# Reshaping a helical minibinder against a NusB/RsmB/TIM44 domain protein

The target is a NusB/RsmB/TIM44 domain-containing protein from an Erysipelotrichia bacterium, and the binder is a 94-residue minibinder. Every structure here is predicted, and every binding outcome is computed from those structures rather than measured.

Target sequence: MELTRNKQHEVAMNIIYQALTYLDMGEDFDIKGLIATNLDTTFEDADIYVKQVTVSAILHREEAIEAFSKNLKNWKFSRLARLMQAILFLSYSHFYYVKDVDKKVVINVAVVLSKKYLNETDYKFVNAILENTLK

Starting design: DEEEEEELEELIDELAEDFDREFGKLADAIDSADDEEFRRALRKLFRKFMRRIDKLFRRAPNSERIRAVQVFMYRYLDYLESRRQDVEERRRRQ

Backbone model:
């Protein structure tokens, strides 16, 4: 199934959120299974971008947390809403590991998702942290 | 067709109502529940509603309404987690 670019980003955000939820609950999960279920297909046939960005986001989440934490003055990363964390991990993976677009495009994707799914002004925080973190 | 779309809308409404009721019960228990009990109940509800959402997406893979319910669940989970973290901090101070 061919996904639009916007749907690719939304599905990726959803998969990352689900993975983070299972990790936080201490439950076993299989990222390949999450991808297959969310795309209603086999992992082999699943969208390549979604596979790349989600797998890398989860594999490198501790690296990403460290990078973001350097730019969170009075905030612990763990206190951020999980949906915001999912957007940040998506963006980190998109920029550093998928590497198909420049920083400005990565940040715009994150801002669009933030405006659609987070609280009214949260997109400003997401924009600021990504501008300061992605190098 | 029109009949299939009406049935789907009813199922989505049912999902949203059940979600609000069941997660609302967990929210009502947030101050009194044991930490392990709360996490276990939340995990059980998360799995339950993920399965229901997946079933609806098989019928309508591109439904914005189903997506909206899914993201509403995420936001509600985030809210409960934030409230629960506050409760846990207060208990540690006591």
């Amino acid at each position: 199934m061919e996904l639009t670019r916007n749907k690719q980003h939304e599905v990726a955000m959803n998969i990352i959120y689900q993975a983070l939820t299972y990790l936080d609950m201490g439950e076993d999960f299989d990222i390949k299974g999450l991808i297959a279920t969310n795309l209603d297909t086999t992992f082999e046939d699943a969208d390549i971008y979604v596979k790349q960005v989600t797998v890398s986001a989860i594999l490198h989440r501790e690296e990403a947390i460290e990078a973001f934490s350097k730019n969170l003055k009075n905030w612990k990363f763990s206190r951020l809403a999980r949906l915001m964390q999912a957007i940040l991990f998506l963006s980190y993976s998109h920029f550093y590991y998928v590497k198909d677009v420049d920083k400005k495009v990565v940040i715009n994707v994150a801002v669009v998702l933030s405006k659609k799914y987070l609280n009214e002004t949260d997109y400003k925080f997401v924009n600021a942290i990504l501008e300061n973190t992605l190098k | 067709d029109e009949e299939e779309e009406e049935e789907l809308e009813e199922l989505i409404d049912e999902l949203a109502e059940d979600f609000d009721r069941e997660f609302g019960k967990l929210a009502d228990a947030i101050d009194s529940a044991d930490d392990e009990e709360f996490r276990r109940a939340l995990r059980k509800l998360f799995r339950k509603f993920m399965r229901r959402i997946d079933k609806l997406f098989r019928r309508a893979p591109n439904s914005e309404r189903i997506r909206a319910v899914q993201v509403f669940m995420y936001r509600y989970l985030d809210y409960l987690e934030s409230r629960r973290q506050d409760v846990e901090e207060r208990r540690r101070r006591q």

The binder meets the target with its second and third helices. On helix 2, F46 rests against target T21 and Y22, M50 lies against Q18, and R47 forms a salt bridge with E27. On helix 3, Q70, R75 and D78 hydrogen-bond to target N14, N119 and Y17, respectively. Each variant is compared with the baseline, the best design up to that point.

## S to D at position 82

The short version for S to D at position 82: worse binding is predicted. Binder S82 only grazes target R79. An aspartate might seem a natural partner for that arginine, but the variant cannot be placed reliably on the target, so contacts offer no explanation. The baseline stays.

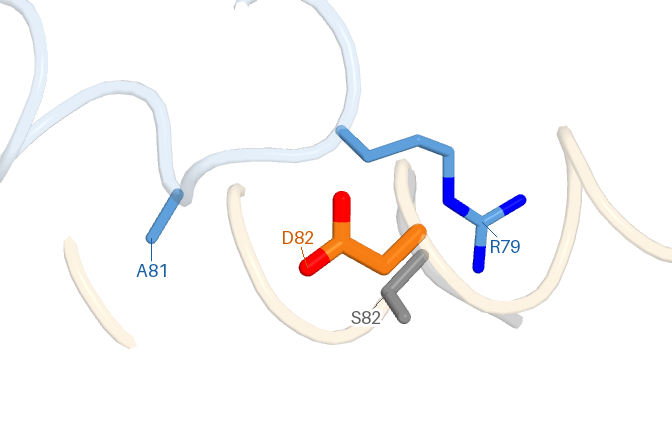
S to D at position 82, laid onto the earlier pose near target R79 and A81, with the old side chain gray, the new one orange and target residues blue. The close-ups each come from a single predicted structure, whose polar contacts are dashed; the discussion ignores those that don't recur across predictions.

## R to F at 58, L to F at 77, E to A at 81

Were the binder to take on these mutations, the predicted result would be a large loss of binding. Binder R58 and L77 lightly touch target D40 and Y17, while E81 sits near the like-charged D24. Removing that repulsion sounds helpful, yet the variant finds no dependable placement, and no single mutation can be blamed. All are dropped.

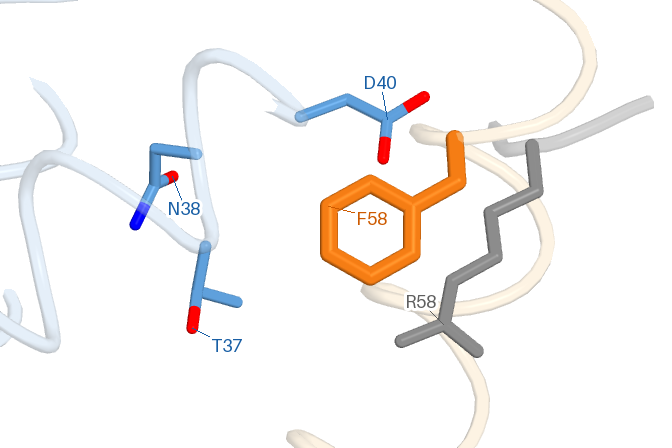
R to F at position 58, with target T37, N38 and D40.

## R to A at 43, D to V at 54

Here's the takeaway for this pair: predicted binding improves greatly. Binder R43 lies against target M25 and hydrogen-bonds to its backbone, whereas A43 rests against E27. At 54, valine trades the aspartate's contact with target T37 for one with N38.

The binder also shifts. Its F46 reaches target Y17, and R47 gains Y22 and a hydrogen bond to the D28 backbone, while Y74 gives up hydrogen bonds to Y17 and Q18. Smaller or uncharged side chains may let helix 2 seat better, though the credit cannot be divided. This becomes the baseline.

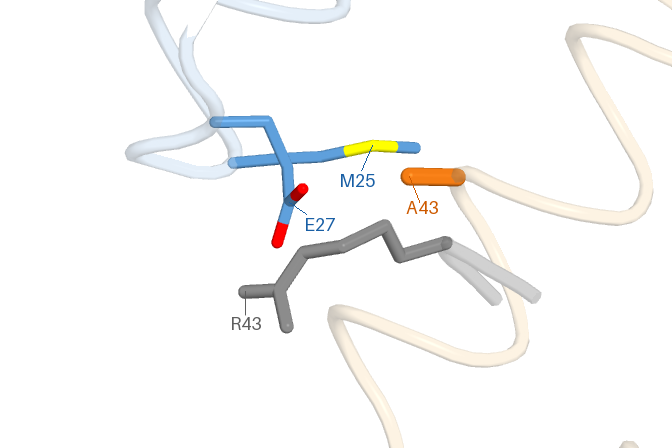
R to A at position 43, with target M25 and E27.

## R to A at 67

R to A at position 67 in the binder is expected to lower affinity sharply. The arginine sits near the positive target K116, but it also lies against Y117. Alanine loses Y117 and only skims K116, and binder R75 loses its hydrogen bond to target N119. The long side chain apparently gives more than the repulsion costs, and R67 stays.

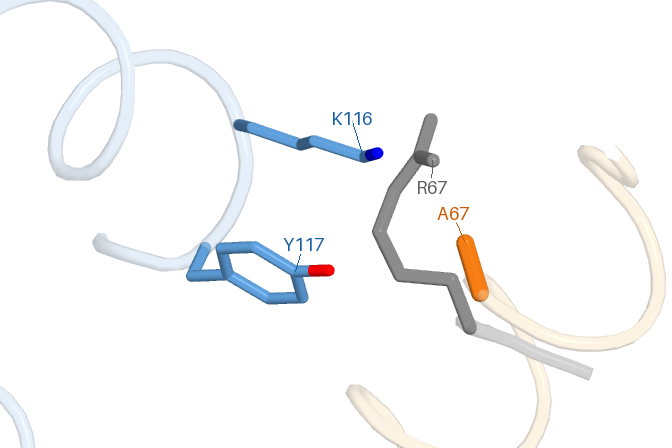
R to A at position 67, with target K116 and Y117.

## R to I at 40, F to A at 57

This variant shows essentially unchanged binding in the prediction. Binder R40 and F57 only brush target E27 and K7, and neither replacement keeps a steady contact, although binder R67 gains one with target K116. In this pose there seems little to lose at either position. The baseline is retained.

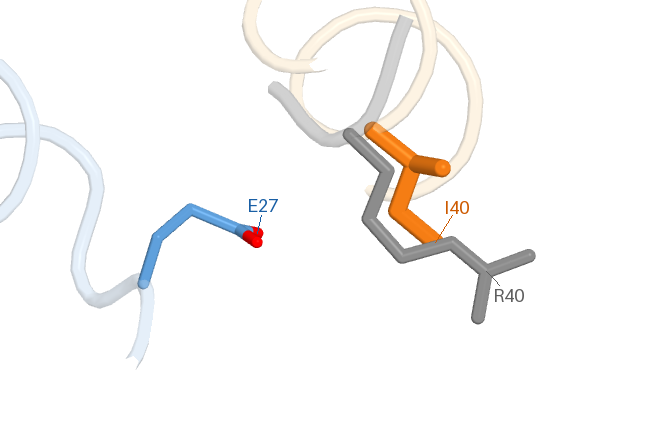
R to I at position 40, with target E27.

## A to V at 43

With A to V at position 43, the binder may well bind more avidly, as modelled. Valine keeps alanine's contact with target E27 and adds M25, while binder R47 loses its hydrogen bond to the D28 backbone. The extra methyl groups probably fill space beside the nonpolar methionine. V43 joins the baseline.

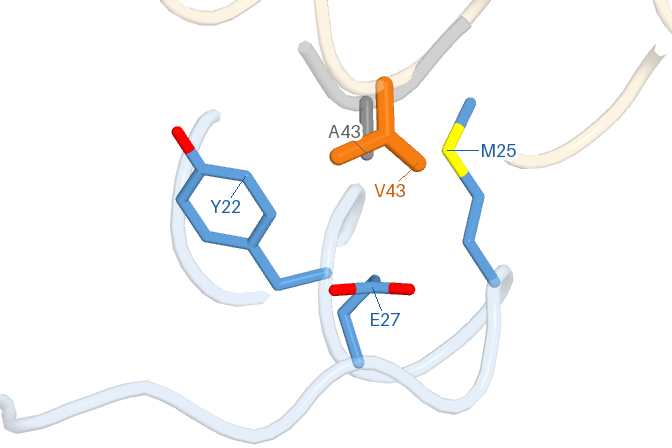
A to V at position 43, with target Y22, M25 and E27.

## F to W at 57, Q to M at 70, V to F at 71

The short version for these three: much worse binding is expected. Binder W57 reaches target E10 and V11, and F71 touches Y117 as valine does. But M70 cannot make glutamine's hydrogen bond to target N14 and only grazes that residue and Y117. The lost bond or the added bulk could be responsible, and none of the mutations is kept.

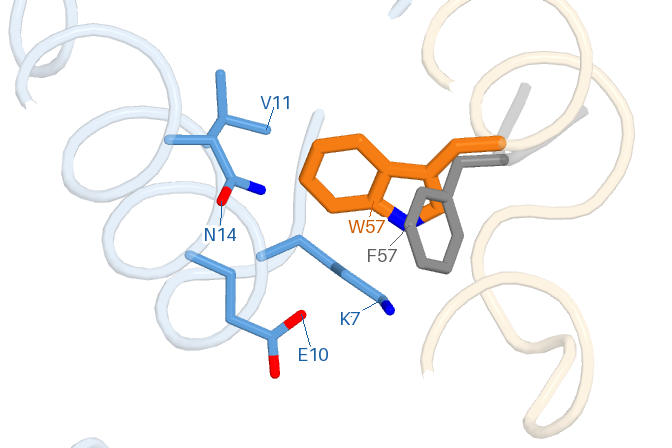
F to W at position 57, with target K7, E10, V11 and N14.

## R to N at 58, Y to A at 74, L to F at 77

Were the binder to take on this set, the computed result would be a large improvement in binding. Binder R58 leans on target D40, whereas the shorter N58 hydrogen-bonds to the N38 backbone. A74 gives up tyrosine's hydrogen bond to target N14 but still contacts Y17 and L83. F77, like leucine, only brushes Y17.

Binder D78 also gains a hydrogen bond to the target R82 backbone. Removing the tyrosine ring may let helix 3 settle, but the mutations are not tested separately. All three enter the baseline.

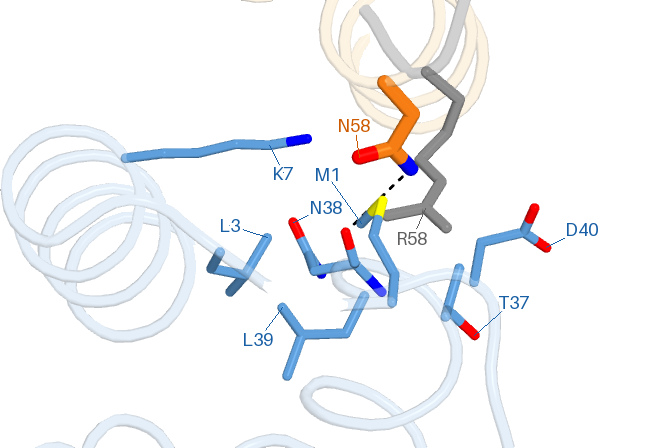
R to N at position 58, with target residues including K7, T37, N38 and D40.

## V to F at 71, F to V at 77, E to N at 81

Here's the takeaway for this combination: modelled binding deteriorates badly. Binder F71 keeps valine's contact with target Y117. V77 and N81 make only faint contacts, including with target M25 and R82, and binder R67 even gains a salt bridge with target E10. The contacts do not explain the loss, though F71 also appears in an earlier unfavorable variant. The baseline stands.

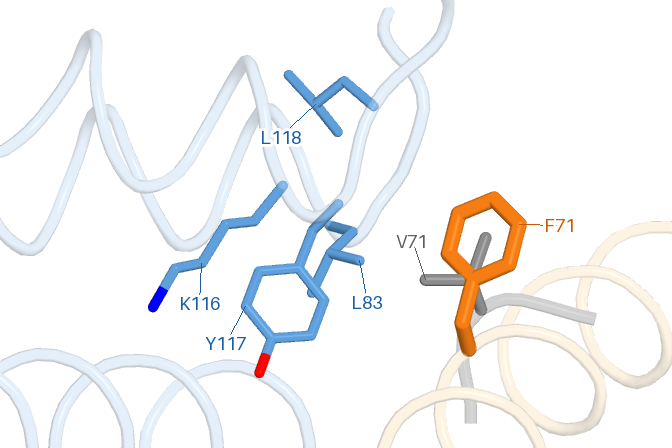
V to F at position 71, with target L83, K116, Y117 and L118.

## E to D at 22

E to D at position 22 in the binder is expected to leave affinity about intact. Neither side chain on helix 1 steadily touches the target, and the charge is conserved. Binder R67 is no longer close to the charge of target K116, with no evident benefit. E22 stays.

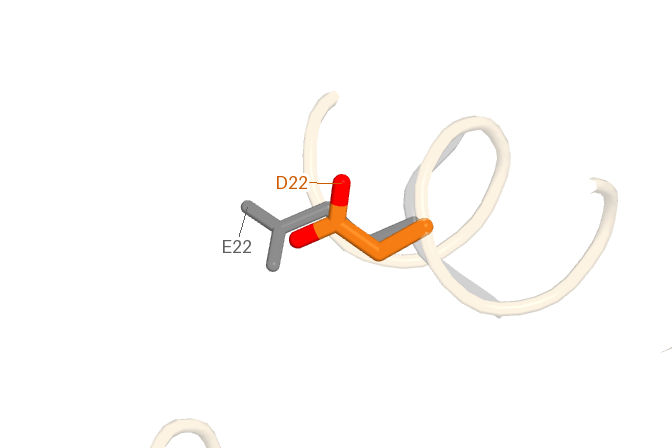
E to D at position 22, with no target residue close enough to be drawn.

## F to S at 57, R to P at 84

This variant shows far poorer predicted binding. In the current baseline, binder F57 lies against target K7, E10 and V11, while serine only skims K7. Position 84 has no steady target contact either way, but proline tends to break helices. Alanine at 57 is tolerated earlier, when the ring makes little contact, so the cause may be its new role, the proline or both. Neither mutation is kept.

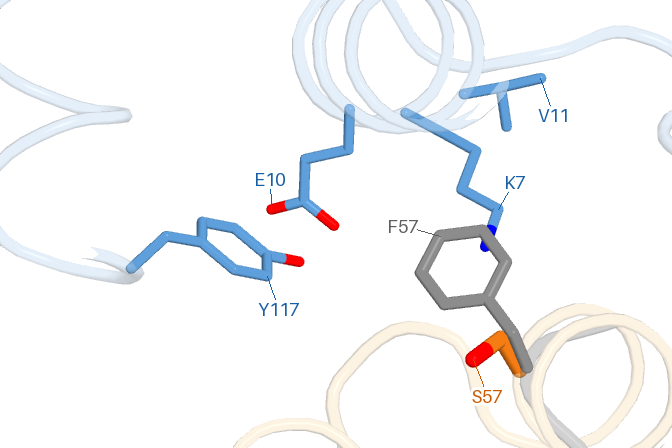
F to S at position 57, with target K7, E10, V11 and Y117.

## R to Q at 39

With R to Q at position 39, the binder may well bind far less avidly, according to the model. R39 forms a salt bridge with target E27 and a hydrogen bond to the M25 backbone. The shorter, neutral glutamine holds neither, and binder N58 loses its bond to target N38 too. The arginine seems to anchor helix 2, and it remains.

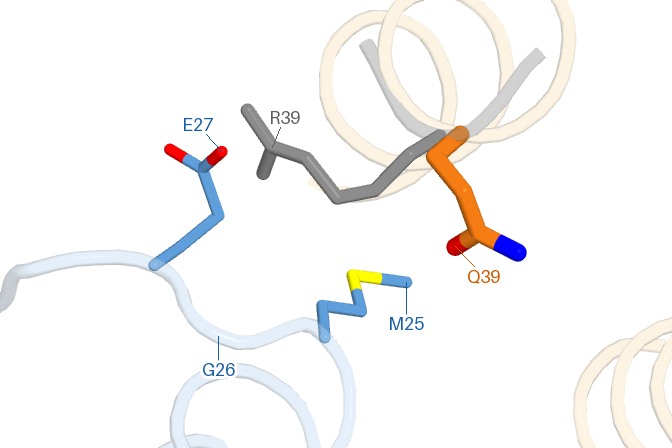
R to Q at position 39, with target M25, G26 and E27.

## L to M at 42, V to T at 43, P to L at 61

The short version for this trio: predicted binding is much weaker. In the baseline, binder L42 and V43 both contact target M25, and the loop residue P61 rests against K7. Threonine adds polarity beside the methionine, and replacing proline may loosen the loop. These are guesses, because the variant's placement is uncertain. It is set aside.

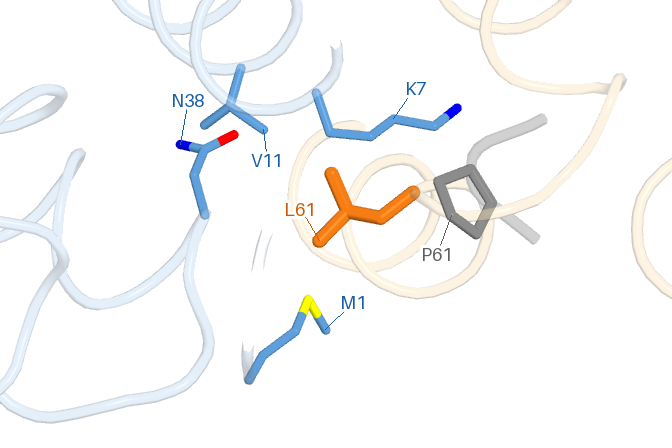
P to L at position 61, with target M1, K7, V11 and N38.

## R to F at 47, P to E at 61, Q to Y at 70

Were the binder to take on these changes, a large loss of binding would be expected. Binder F47 spreads over target Q18, T21 and Y22 but gives up the salt bridge with E27. E61 hydrogen-bonds to target T4, and Y70 keeps the N14 bond while reaching Y17 and Y117.

Meanwhile, binder F46 loses target Q18 and Y22, and V43 loses E27. The new ring at 47 may be displacing its neighbor, so added contacts need not mean a better fit. The baseline is unchanged.

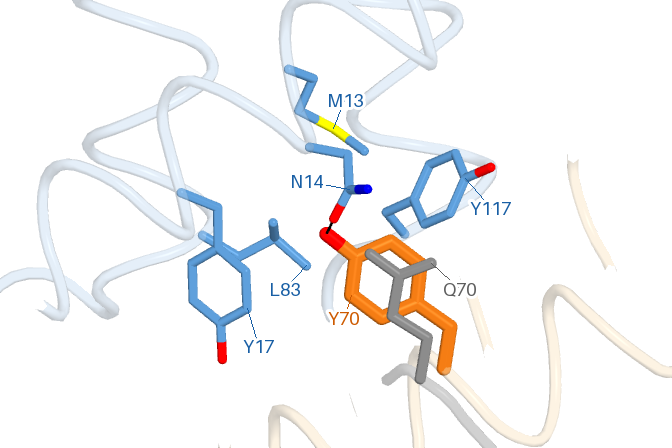
Q to Y at position 70, with target M13, N14, Y17, L83 and Y117.

## N to T at 58, R to N at 67, A to L at 74

Here's the takeaway for this group: computed binding falls steeply. Binder T58 loses the hydrogen bond to the target N38 backbone. N67 bonds to target K7 but leaves Y117. L74 touches the same residues as alanine, while binder D78 switches its hydrogen bond from the target R82 backbone to Y17. Any of these could contribute, and none is carried forward.

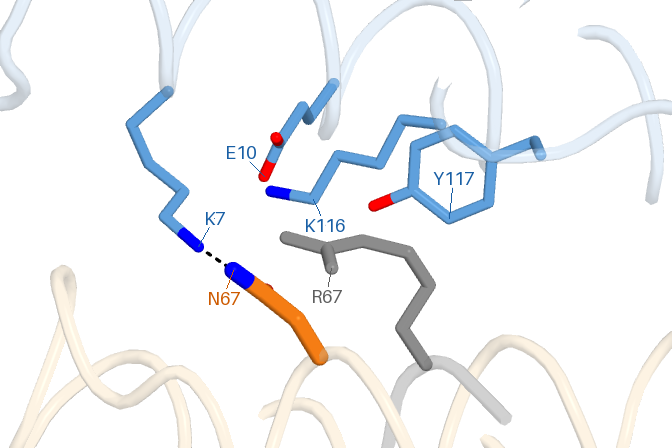
R to N at position 67, with target K7, E10, K116 and Y117.

## V to N at 43

V to N at position 43 in the binder is expected to reduce affinity greatly. Valine contacts target M25 and E27, whereas the asparagine variant has no reliable docked position. A polar amide plausibly suits the methionine poorly, which would fit the unfavorable threonine-containing variant too. V43 stays.

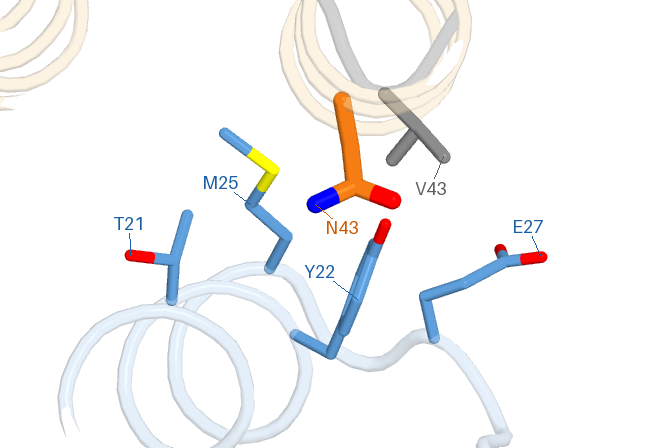
V to N at position 43, laid onto the earlier pose near target T21, Y22, M25 and E27.

## V to I at 54

The V to I variant at position 54 shows much poorer modelled binding. Isoleucine keeps valine's contact with target N38 and adds T37, so lost contacts cannot explain the result. Even one extra carbon may crowd this spot. V54 is retained.

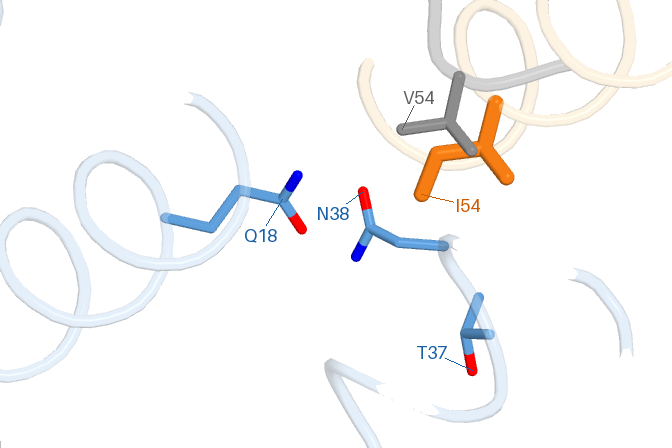
V to I at position 54, with target Q18, T37 and N38.

## R to Y at 67

With R to Y at position 67, the prediction is that the binder holds the target much less avidly. Tyrosine still contacts target K116 and Y117 and removes the charge repulsion, but binder N58 loses its bond to the target N38 backbone. A rigid ring may disturb the seating where flexible arginine adapts. R67 stays.

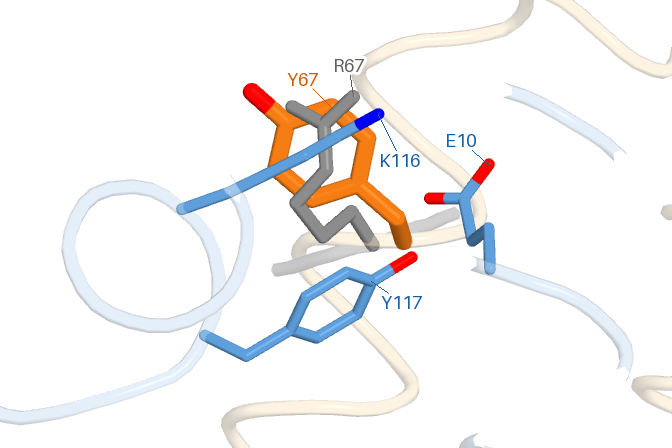
R to Y at position 67, with target E10, K116 and Y117.

## The resulting design

The best design carries R to V at 43, D to V at 54, R to N at 58, Y to A at 74 and L to F at 77. It is predicted to bind far better than the start, with a confidently modelled interface.

Final design: DEEEEEELEELIDELAEDFDREFGKLADAIDSADDEEFRRALVKLFRKFMRRIVKLFNRAPNSERIRAVQVFMARYFDYLESRRQDVEERRRRQ

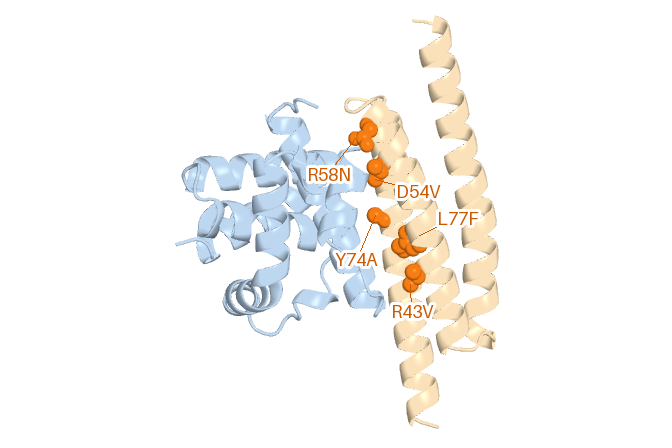
The whole final complex, with the target pale blue, the binder pale orange and side chains that differ from the start as orange spheres.

## What this target wants

On binder helix 2, the predictions favor arginines at 39 and 47 to pair with target E27, and nonpolar L42 and V43 against M25. F46 covers the target surface around Y17, T21 and Y22, with M50 against Q18. Farther along, they favor a compact V54 and a hydrogen-bonding N58 at target N38, with F57 and P61 near K7.

On helix 3, they favor R67 and V71 against target Y117, and polar Q70, R75 and D78 bonding to N14, N119 and the R82 backbone. A small A74 suits the space by target Y17 and L83, although it is favored only together with N58 and F77.

Single mutations argue against asparagine at 43, isoleucine at 54, aspartate at 82, and giving up the arginine at 39 or 67. Combined variants suggest, less firmly, avoiding aromatic rings at 47 and 71 and proline within helix 3.